A binder for this site on a bacterial DUF3846 domain-containing protein faced a mixed chemical problem: covering hydrophobic strand and helix surfaces while accommodating the acidic loops beside them. Burying a nonpolar group generally pays, but burying a charge without a partner is costly. None of these binders was made or assayed, so every structure and binding effect is a prediction.

Target: MKVIYIEGNDSEPVVKDIKGDLAELQSLVGGYIQVIYYHDVAIVCNEDGKFLELKPNRLIIDRDRNLYDIICGPMLVTSQIEDGSLTEEQIEKWKYVFS

Starting antibody Fv: VH: EVKLEESGGGLVQPGGSMKLSCAASGFFSLLQNMDWVRQSPEKGLEWVAEIKSKQDNYATNYAESVKGRFTISRDDSRSVVYLQMNNLKPEDTGIYYCTGLRLRYWGQGTTLTVSS VL: DIVLTQSPASLAVSLGQRATISCRASESVDEGGRKYMNWFQQKAGQPPKFLIYAASFLQSGVPARFSGSGSGTDFSLIIHPVEEDDTAVYFCQQSYSDSRTFGGGTKLEIK

Predicted starting complex, target first:
């Protein structure tokens, strides 16, 4: 499945082709996953990233410019459609949004 | 987004049996633990059972009040979680919710009434 | 089973004021500094909504006027400032043991 991987705040979004099983997702984020649904994507990150004091990576803002969440540690952007694989349109959009 | 839709509730006599189903949609439904939680006016919210993902060998946990009577199961090929309930008692009456992602997502519930 | 005792059973608070809801566990729900206490909001006719995990961290999209604190056996949910939309029943829930349990609920009303 095609996803976007963002290692940290100073990292550019990178397209990865991954298997997408739970073990791989947890390895990429460094712990148990949480899933945050946002527009047409699902954001995957460490469930305990805030408790573990992992470095802030990206701010997630709602439609009214209010803080929706803060993502700490490595994160993945996946699709809410079908098998979780991003379309080319989603890749273009979300690489730009998170650049 | 995860969508959870319970079905199979209804009226049943004490000592009877009922099987609830939860249709779970979304890519992450197969990767997560799933739970049943029930609610009644007398007892409030009561966790009932958990079934873990394939990675954890579908291990199960039950509330003491339902052990030996209830069985949680899942069919990942159909994205459905089941709750088989045997030897039902009036105390089992309530709204039964299917939940996922460690209680973060809930269905609308299905009502079970155990009454003669 | 870990028994969760909420207080008060019901609470009436003026708009814009502070609401404090307490939850006491019959045994500690802390391990390694991780606090296995969550909070839920339930409005009439709706399923419960997840608010706070690990005692103090907000679920995505939950307004900052909600906050949580506590450790060991004693936990609190704080709503400040209270808004009309906050009329609901609030539940604490522990996930420390395999047998998860909920508190009895606290009904919040806005005067």

Numbering runs sequentially along each chain. Binder residues are labelled VH or VL, and unlabelled residues belong to the target. Each step was compared with the incumbent, the best design up to then, which remained unless a step displaced it.

Engineered into the starting design, VH F28Y with VL G32D/R34M greatly loosened predicted binding. No reliable pose emerged. VH F28 in CDR-H1 had rested on strand residues V35 and V44, while in CDR-L1, VL G32 had grazed F51 and VL R34 had paired with D48. Trading that salt bridge for an extra acid may have been costly.

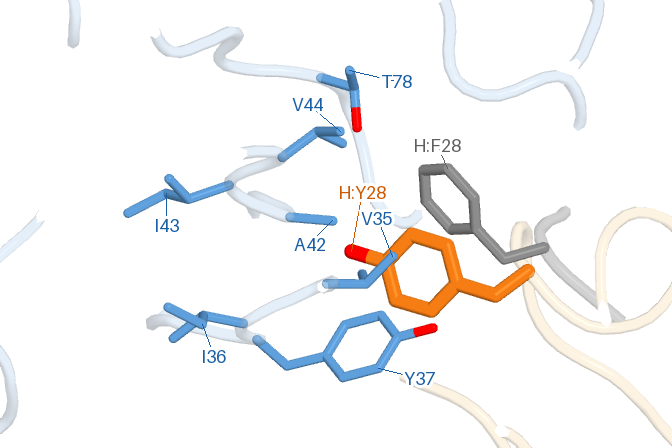
VH F28Y overlaid on the earlier pose near V35 and V44, with the old side chain gray, the new one orange and target residues blue. Each close-up shows one of several predicted models, with close polar atoms joined by dashes; the description keeps to bonds found in a majority of the models.

When VL Y53H/F57I was introduced, the modelled complex was much weaker. At framework position VL 53, histidine met E47 and hydrogen-bonded to D48, where tyrosine had made only glancing contact. VL I57 in CDR-L2 still touched K50 and F51. The contacts did not explain the loss, though both side chains had shrunk.

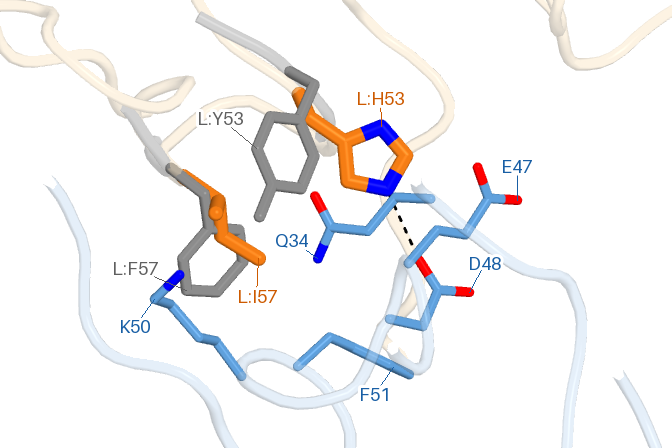
VL Y53H/F57I beside E47, D48, K50 and F51.

VH F27R with VL S60Y, set against the incumbent, was predicted to be far weaker and had no dependable pose. VH F27 in CDR-H1 had lain against M1, D83 and G84, and VL S60 in CDR-L2 had touched Y68 and hydrogen-bonded to D69. Tyrosine may have been too bulky there.

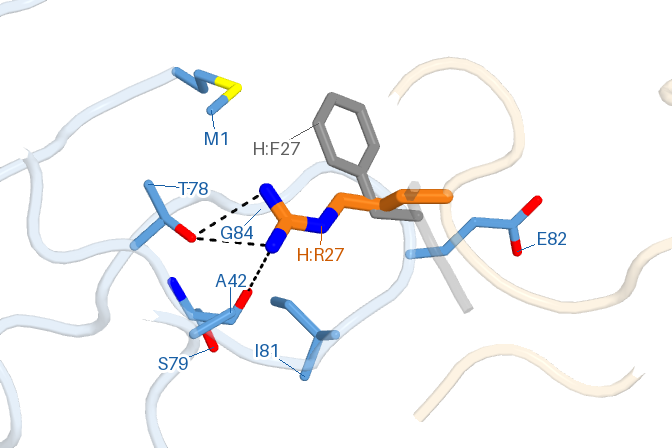
VH F27R near M1, E82 and G84.

Carrying VH R104Q and VL R34P, the binder was expected to bind far worse, and could not be placed reliably. VH R104 in CDR-H3 had formed a salt bridge with E47, as VL R34 had with D48. Removing both positive charges plausibly left this acidic loop uncompensated.

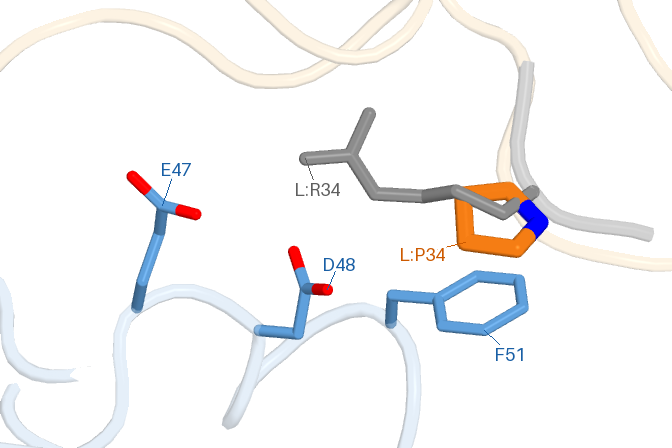
VL R34P overlaid on the earlier pose near E47, D48 and F51.

Built into the incumbent, VH F28Y/S53R with VL G32N sharply loosened computed binding, leaving the pose uncertain. VH S53 in CDR-H2 and VL G32 had only brushed L22 and F51, respectively. All three replacements brought larger polar groups toward hydrophobic residues, a possible mismatch.

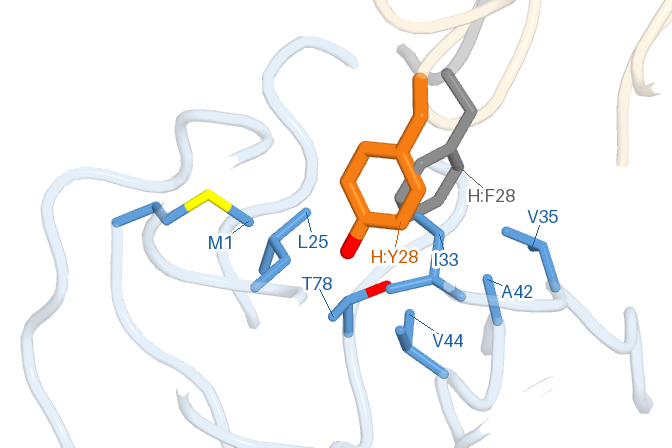
VH F28Y overlaid on the earlier pose among V35, A42 and V44.

When VH Q55E and VL R100K were introduced, the predicted complex was tighter, and this design became the incumbent. VH 55 in CDR-H2 touched L22 before and after, while VL 100 in CDR-L3 made no lasting contact either way. Elsewhere, VH Q32 reached I33, and VH R102 settled against E47 but lost its hydrogen bond to the I33 backbone. These shifts did not clearly explain the gain.

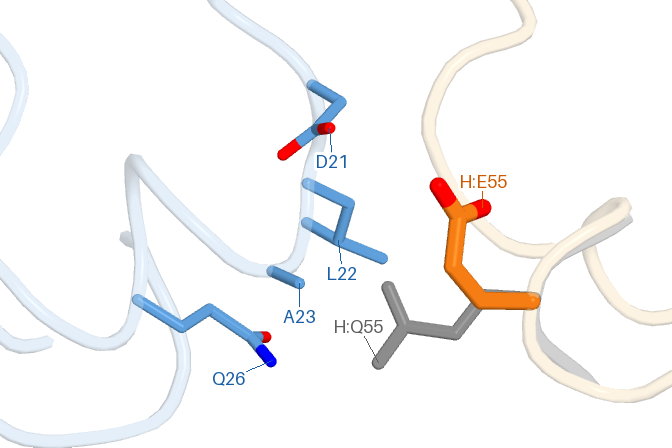
VH Q55E near D21, L22 and Q26.

Against the new incumbent, VH L31F/N33P was computed to be weaker. In CDR-H1, VH F31 extended leucine's contact with helix residue L22 to L25, while VH 33 stayed off the target. VH L101 gained Y37, but VH E1 and VH F28 lost it, and VH Q32 left I33. Proline may have distorted the loop.

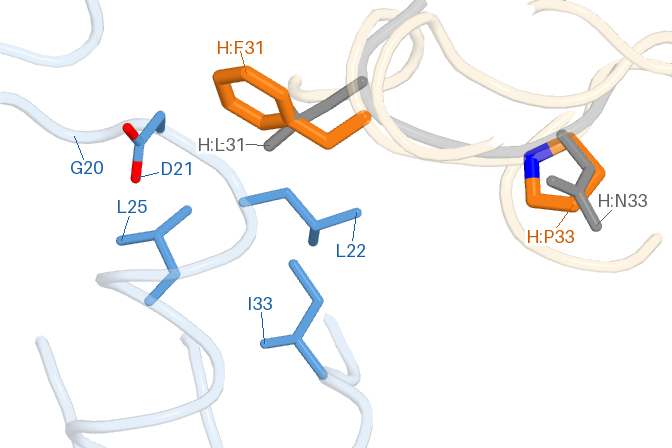
VH L31F/N33P near L22, L25 and I33.

Carrying VH L30R/L31F, the binder bound worse in the model. VH F31 covered D21, L22 and L25, and VH 30, previously without steady contact, skimmed G20. VH F27 gained a backbone hydrogen bond to Q80, but VH E1 lost Y37, VH F28 lost T78 and VH Q32 lost I33. Wider helix coverage perhaps could not offset these strand losses.

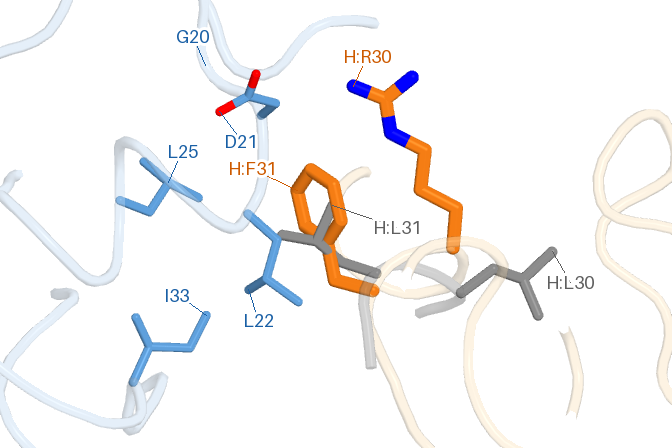
VH L30R/L31F near G20, D21, L22 and L25.

Engineered into the incumbent, VH F27A/E55W with VL F57E greatly loosened predicted binding, and no trustworthy pose remained. The replacements removed the rings lying against D83 and G84 and against K50 and F51, and added bulk by L22. Glutamate might have suited K50, but could hardly replace aromatic contact with F51.

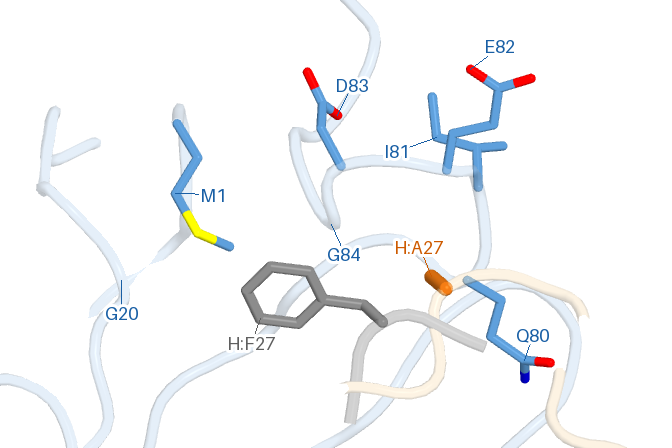
VH F27A overlaid on the earlier pose near M1, D83 and G84.

When VH F28Y/L31I and VL Y53I were introduced, the computed complex was much weaker. VH F28 had nestled among V35, Y37, A42, V44 and T78. Tyrosine hydrogen-bonded to T78 and reached L25 but lost Y37 and A42, suggesting that its hydroxyl shifted the ring. VH I31 added D21 and VL I53 leaned on E47, while VH E1 lost its hydrogen bond to Q80 and VH V2 left Y37.

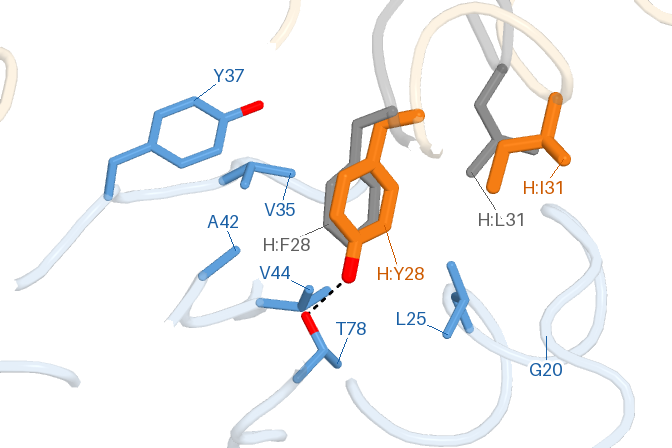
VH F28Y/L31I near L25, V35, V44 and T78.

VH F28I/R104D, compared with the incumbent, was predicted to be far weaker, with no credible pose. Isoleucine probably filled the hollow around V35 and V44 less well than a flat ring, and aspartate put a like charge where arginine had paired with E47.

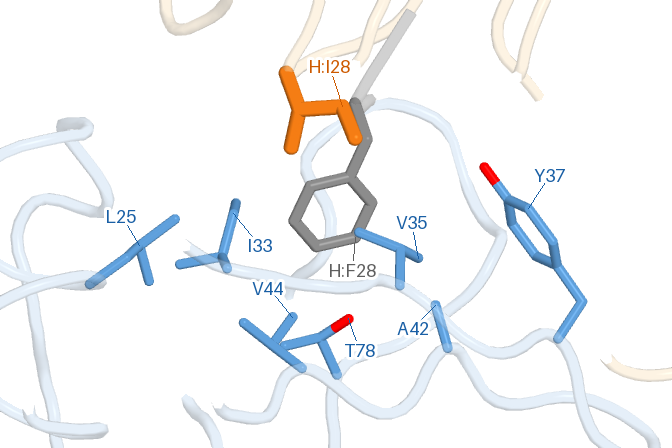
VH F28I among V35, A42, V44 and T78.

Carrying VH L101Q/Y105V and VL G33P, the binder was expected to bind worse. In CDR-H3, VH Q101 kept leucine's contact with V35 and added hydrogen bonds to the V35 backbone and Y37. VL P33 in CDR-L1 met F51 more fully than glycine had. However, VH V105 scarcely reached Y37, which tyrosine had covered, and VH F28 lost it too, perhaps outweighing those gains.

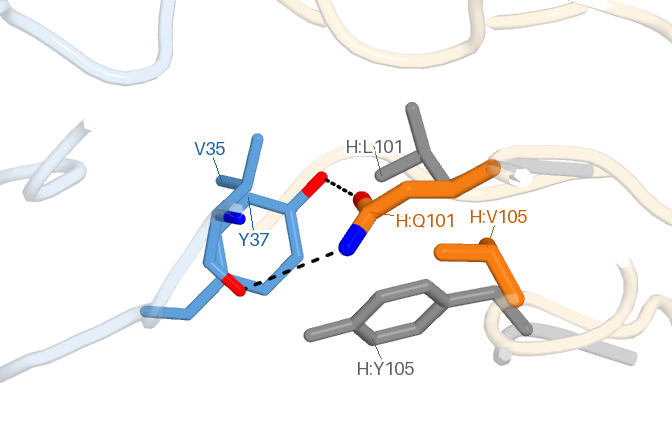
VH L101Q/Y105V beside V35 and Y37.

Placed in the incumbent, VH F27V with VL Y53M markedly loosened modelled binding. Valine kept D83 and G84 but lost M1, and methionine lay against E47. VL R34 lost a salt bridge to E47 and its close fit against D48, so the cost may have spread beyond the replaced residues.

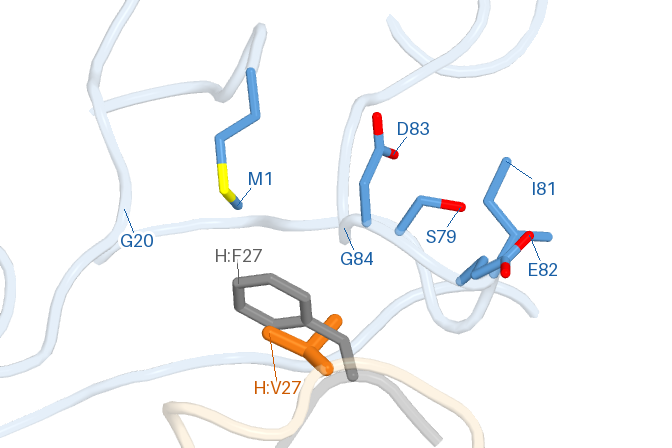
VH F27V near M1, D83 and G84.

When VL G33D/R34P/S60R was introduced, the predicted complex was far weaker and its pose unresolved. Proline removed the salt bridges to E47 and D48, and aspartate added negative charge nearby. Arginine could in principle have paired with D69, but may not have fitted the space serine had occupied.

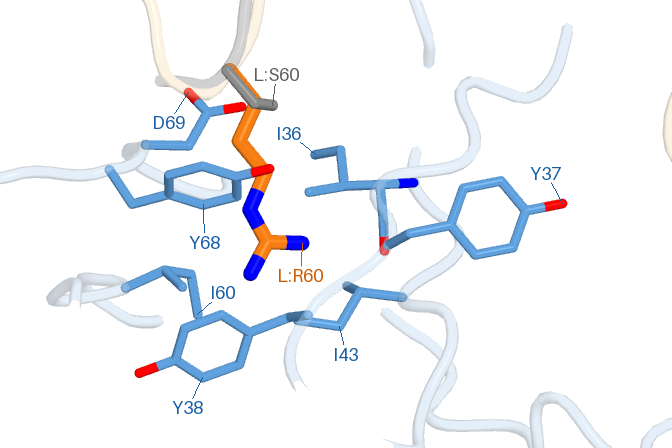
VL S60R overlaid on the earlier pose near Y68 and D69.

VH L31F/Q32F/L101E, set against the incumbent, was computed to be stronger and took its place. VH F31 spanned D21, L22 and L25, and VH F32 in CDR-H1 extended glutamine's contact with I33 to V35. VH 101 exchanged V35 for contact and a hydrogen bond with Y37, and VH R102 regained the I33 backbone. VH E1 and VH F28 lost Y37, and VH F27 lost G84. Unlike the earlier VH L31F designs, this one kept VH 32 on I33, which may have mattered, although no replacement was tried alone.

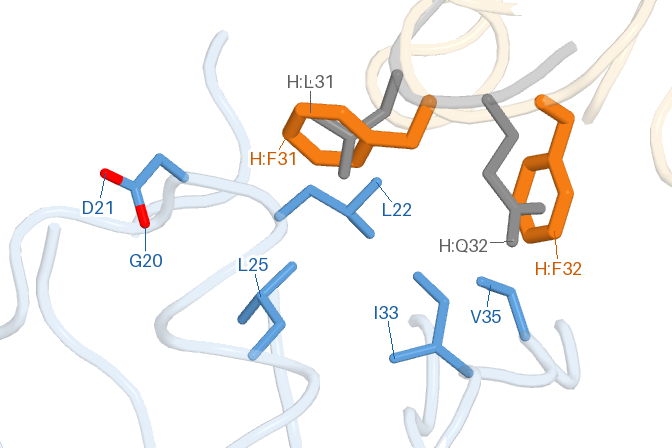
VH L31F/Q32F against L22, L25, I33 and V35.

Carrying VL E31S/F57Y, the binder bound worse than this incumbent in the model. VL 31 in CDR-L1 remained off the target, and VL Y57 kept K50 and F51, so local contacts offered no explanation. Farther away, VH E101 traded Y37 for a hydrogen bond to the V35 backbone.

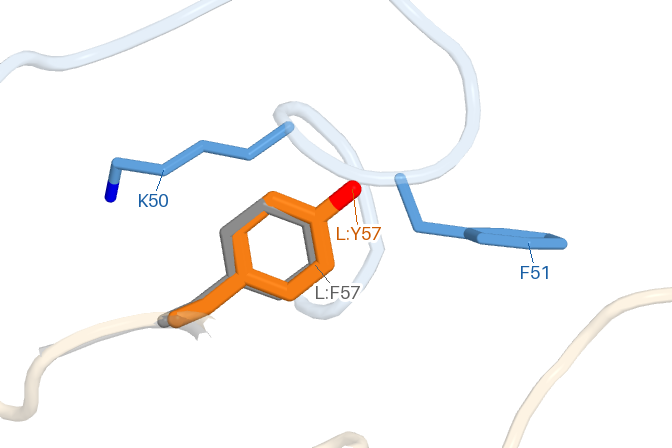
VL F57Y beside K50 and F51.

Engineered into the incumbent, VH F32H/Y105L with VL Y53L greatly loosened predicted binding. The more polar VH H32 lost I33 and only grazed V35, VH L105 left Y37, and VL L53 merely brushed E47. VH E101 also lost Y37, consistent with a loosened hold on the strands.

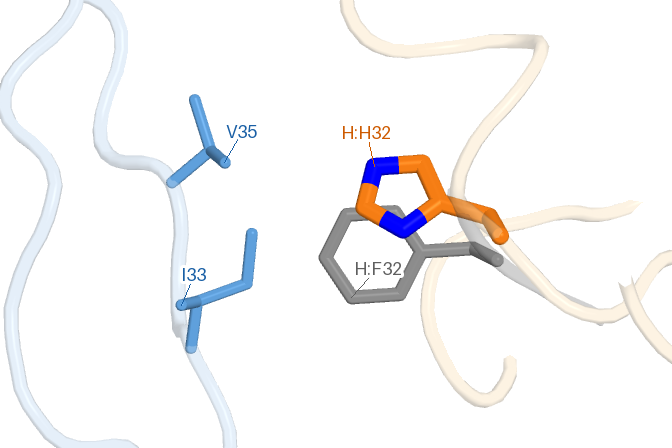
VH F32H near I33 and V35.

The best design overall carried VH L31F/Q32F/Q55E/L101E and VL R100K. It was predicted to bind better than the start, with a confidently modelled interface.

Final design: VH: EVKLEESGGGLVQPGGSMKLSCAASGFFSLFFNMDWVRQSPEKGLEWVAEIKSKEDNYATNYAESVKGRFTISRDDSRSVVYLQMNNLKPEDTGIYYCTGERLRYWGQGTTLTVSS VL: DIVLTQSPASLAVSLGQRATISCRASESVDEGGRKYMNWFQQKAGQPPKFLIYAASFLQSGVPARFSGSGSGTDFSLIIHPVEEDDTAVYFCQQSYSDSKTFGGGTKLEIK

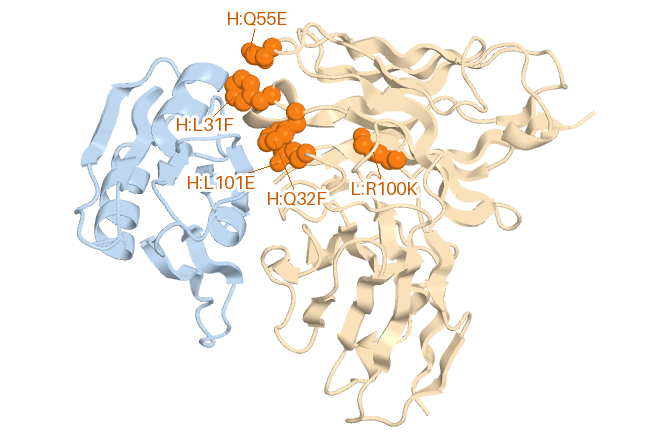
The final complex, with the target pale blue, the binder pale orange and side chains differing from the start as orange spheres.

Since replacements always came in groups, the preferences at single positions remained inferences. The predictions favored phenylalanines across the hydrophobic face: VH F28 against V35, A42, V44 and T78, VH F31 against L22 and L25 when accompanied by VH F32 on I33 and V35, and VH F27 beside D83. Y37 was best served by aromatic VH Y105 and hydrogen-bonding VH E101. Around the acidic residues, they favored arginines at VH 102, VH 104 and VL 34 for E47 and D48, and the small hydroxyl of VL S60 for D69, with VL F57 on K50 and F51 and VL Y53 retained. They disfavored shrinking these rings or making them more polar, even by one hydroxyl, putting proline in CDR-H1 or CDR-L1, and removing positive charge beside the acidic loop.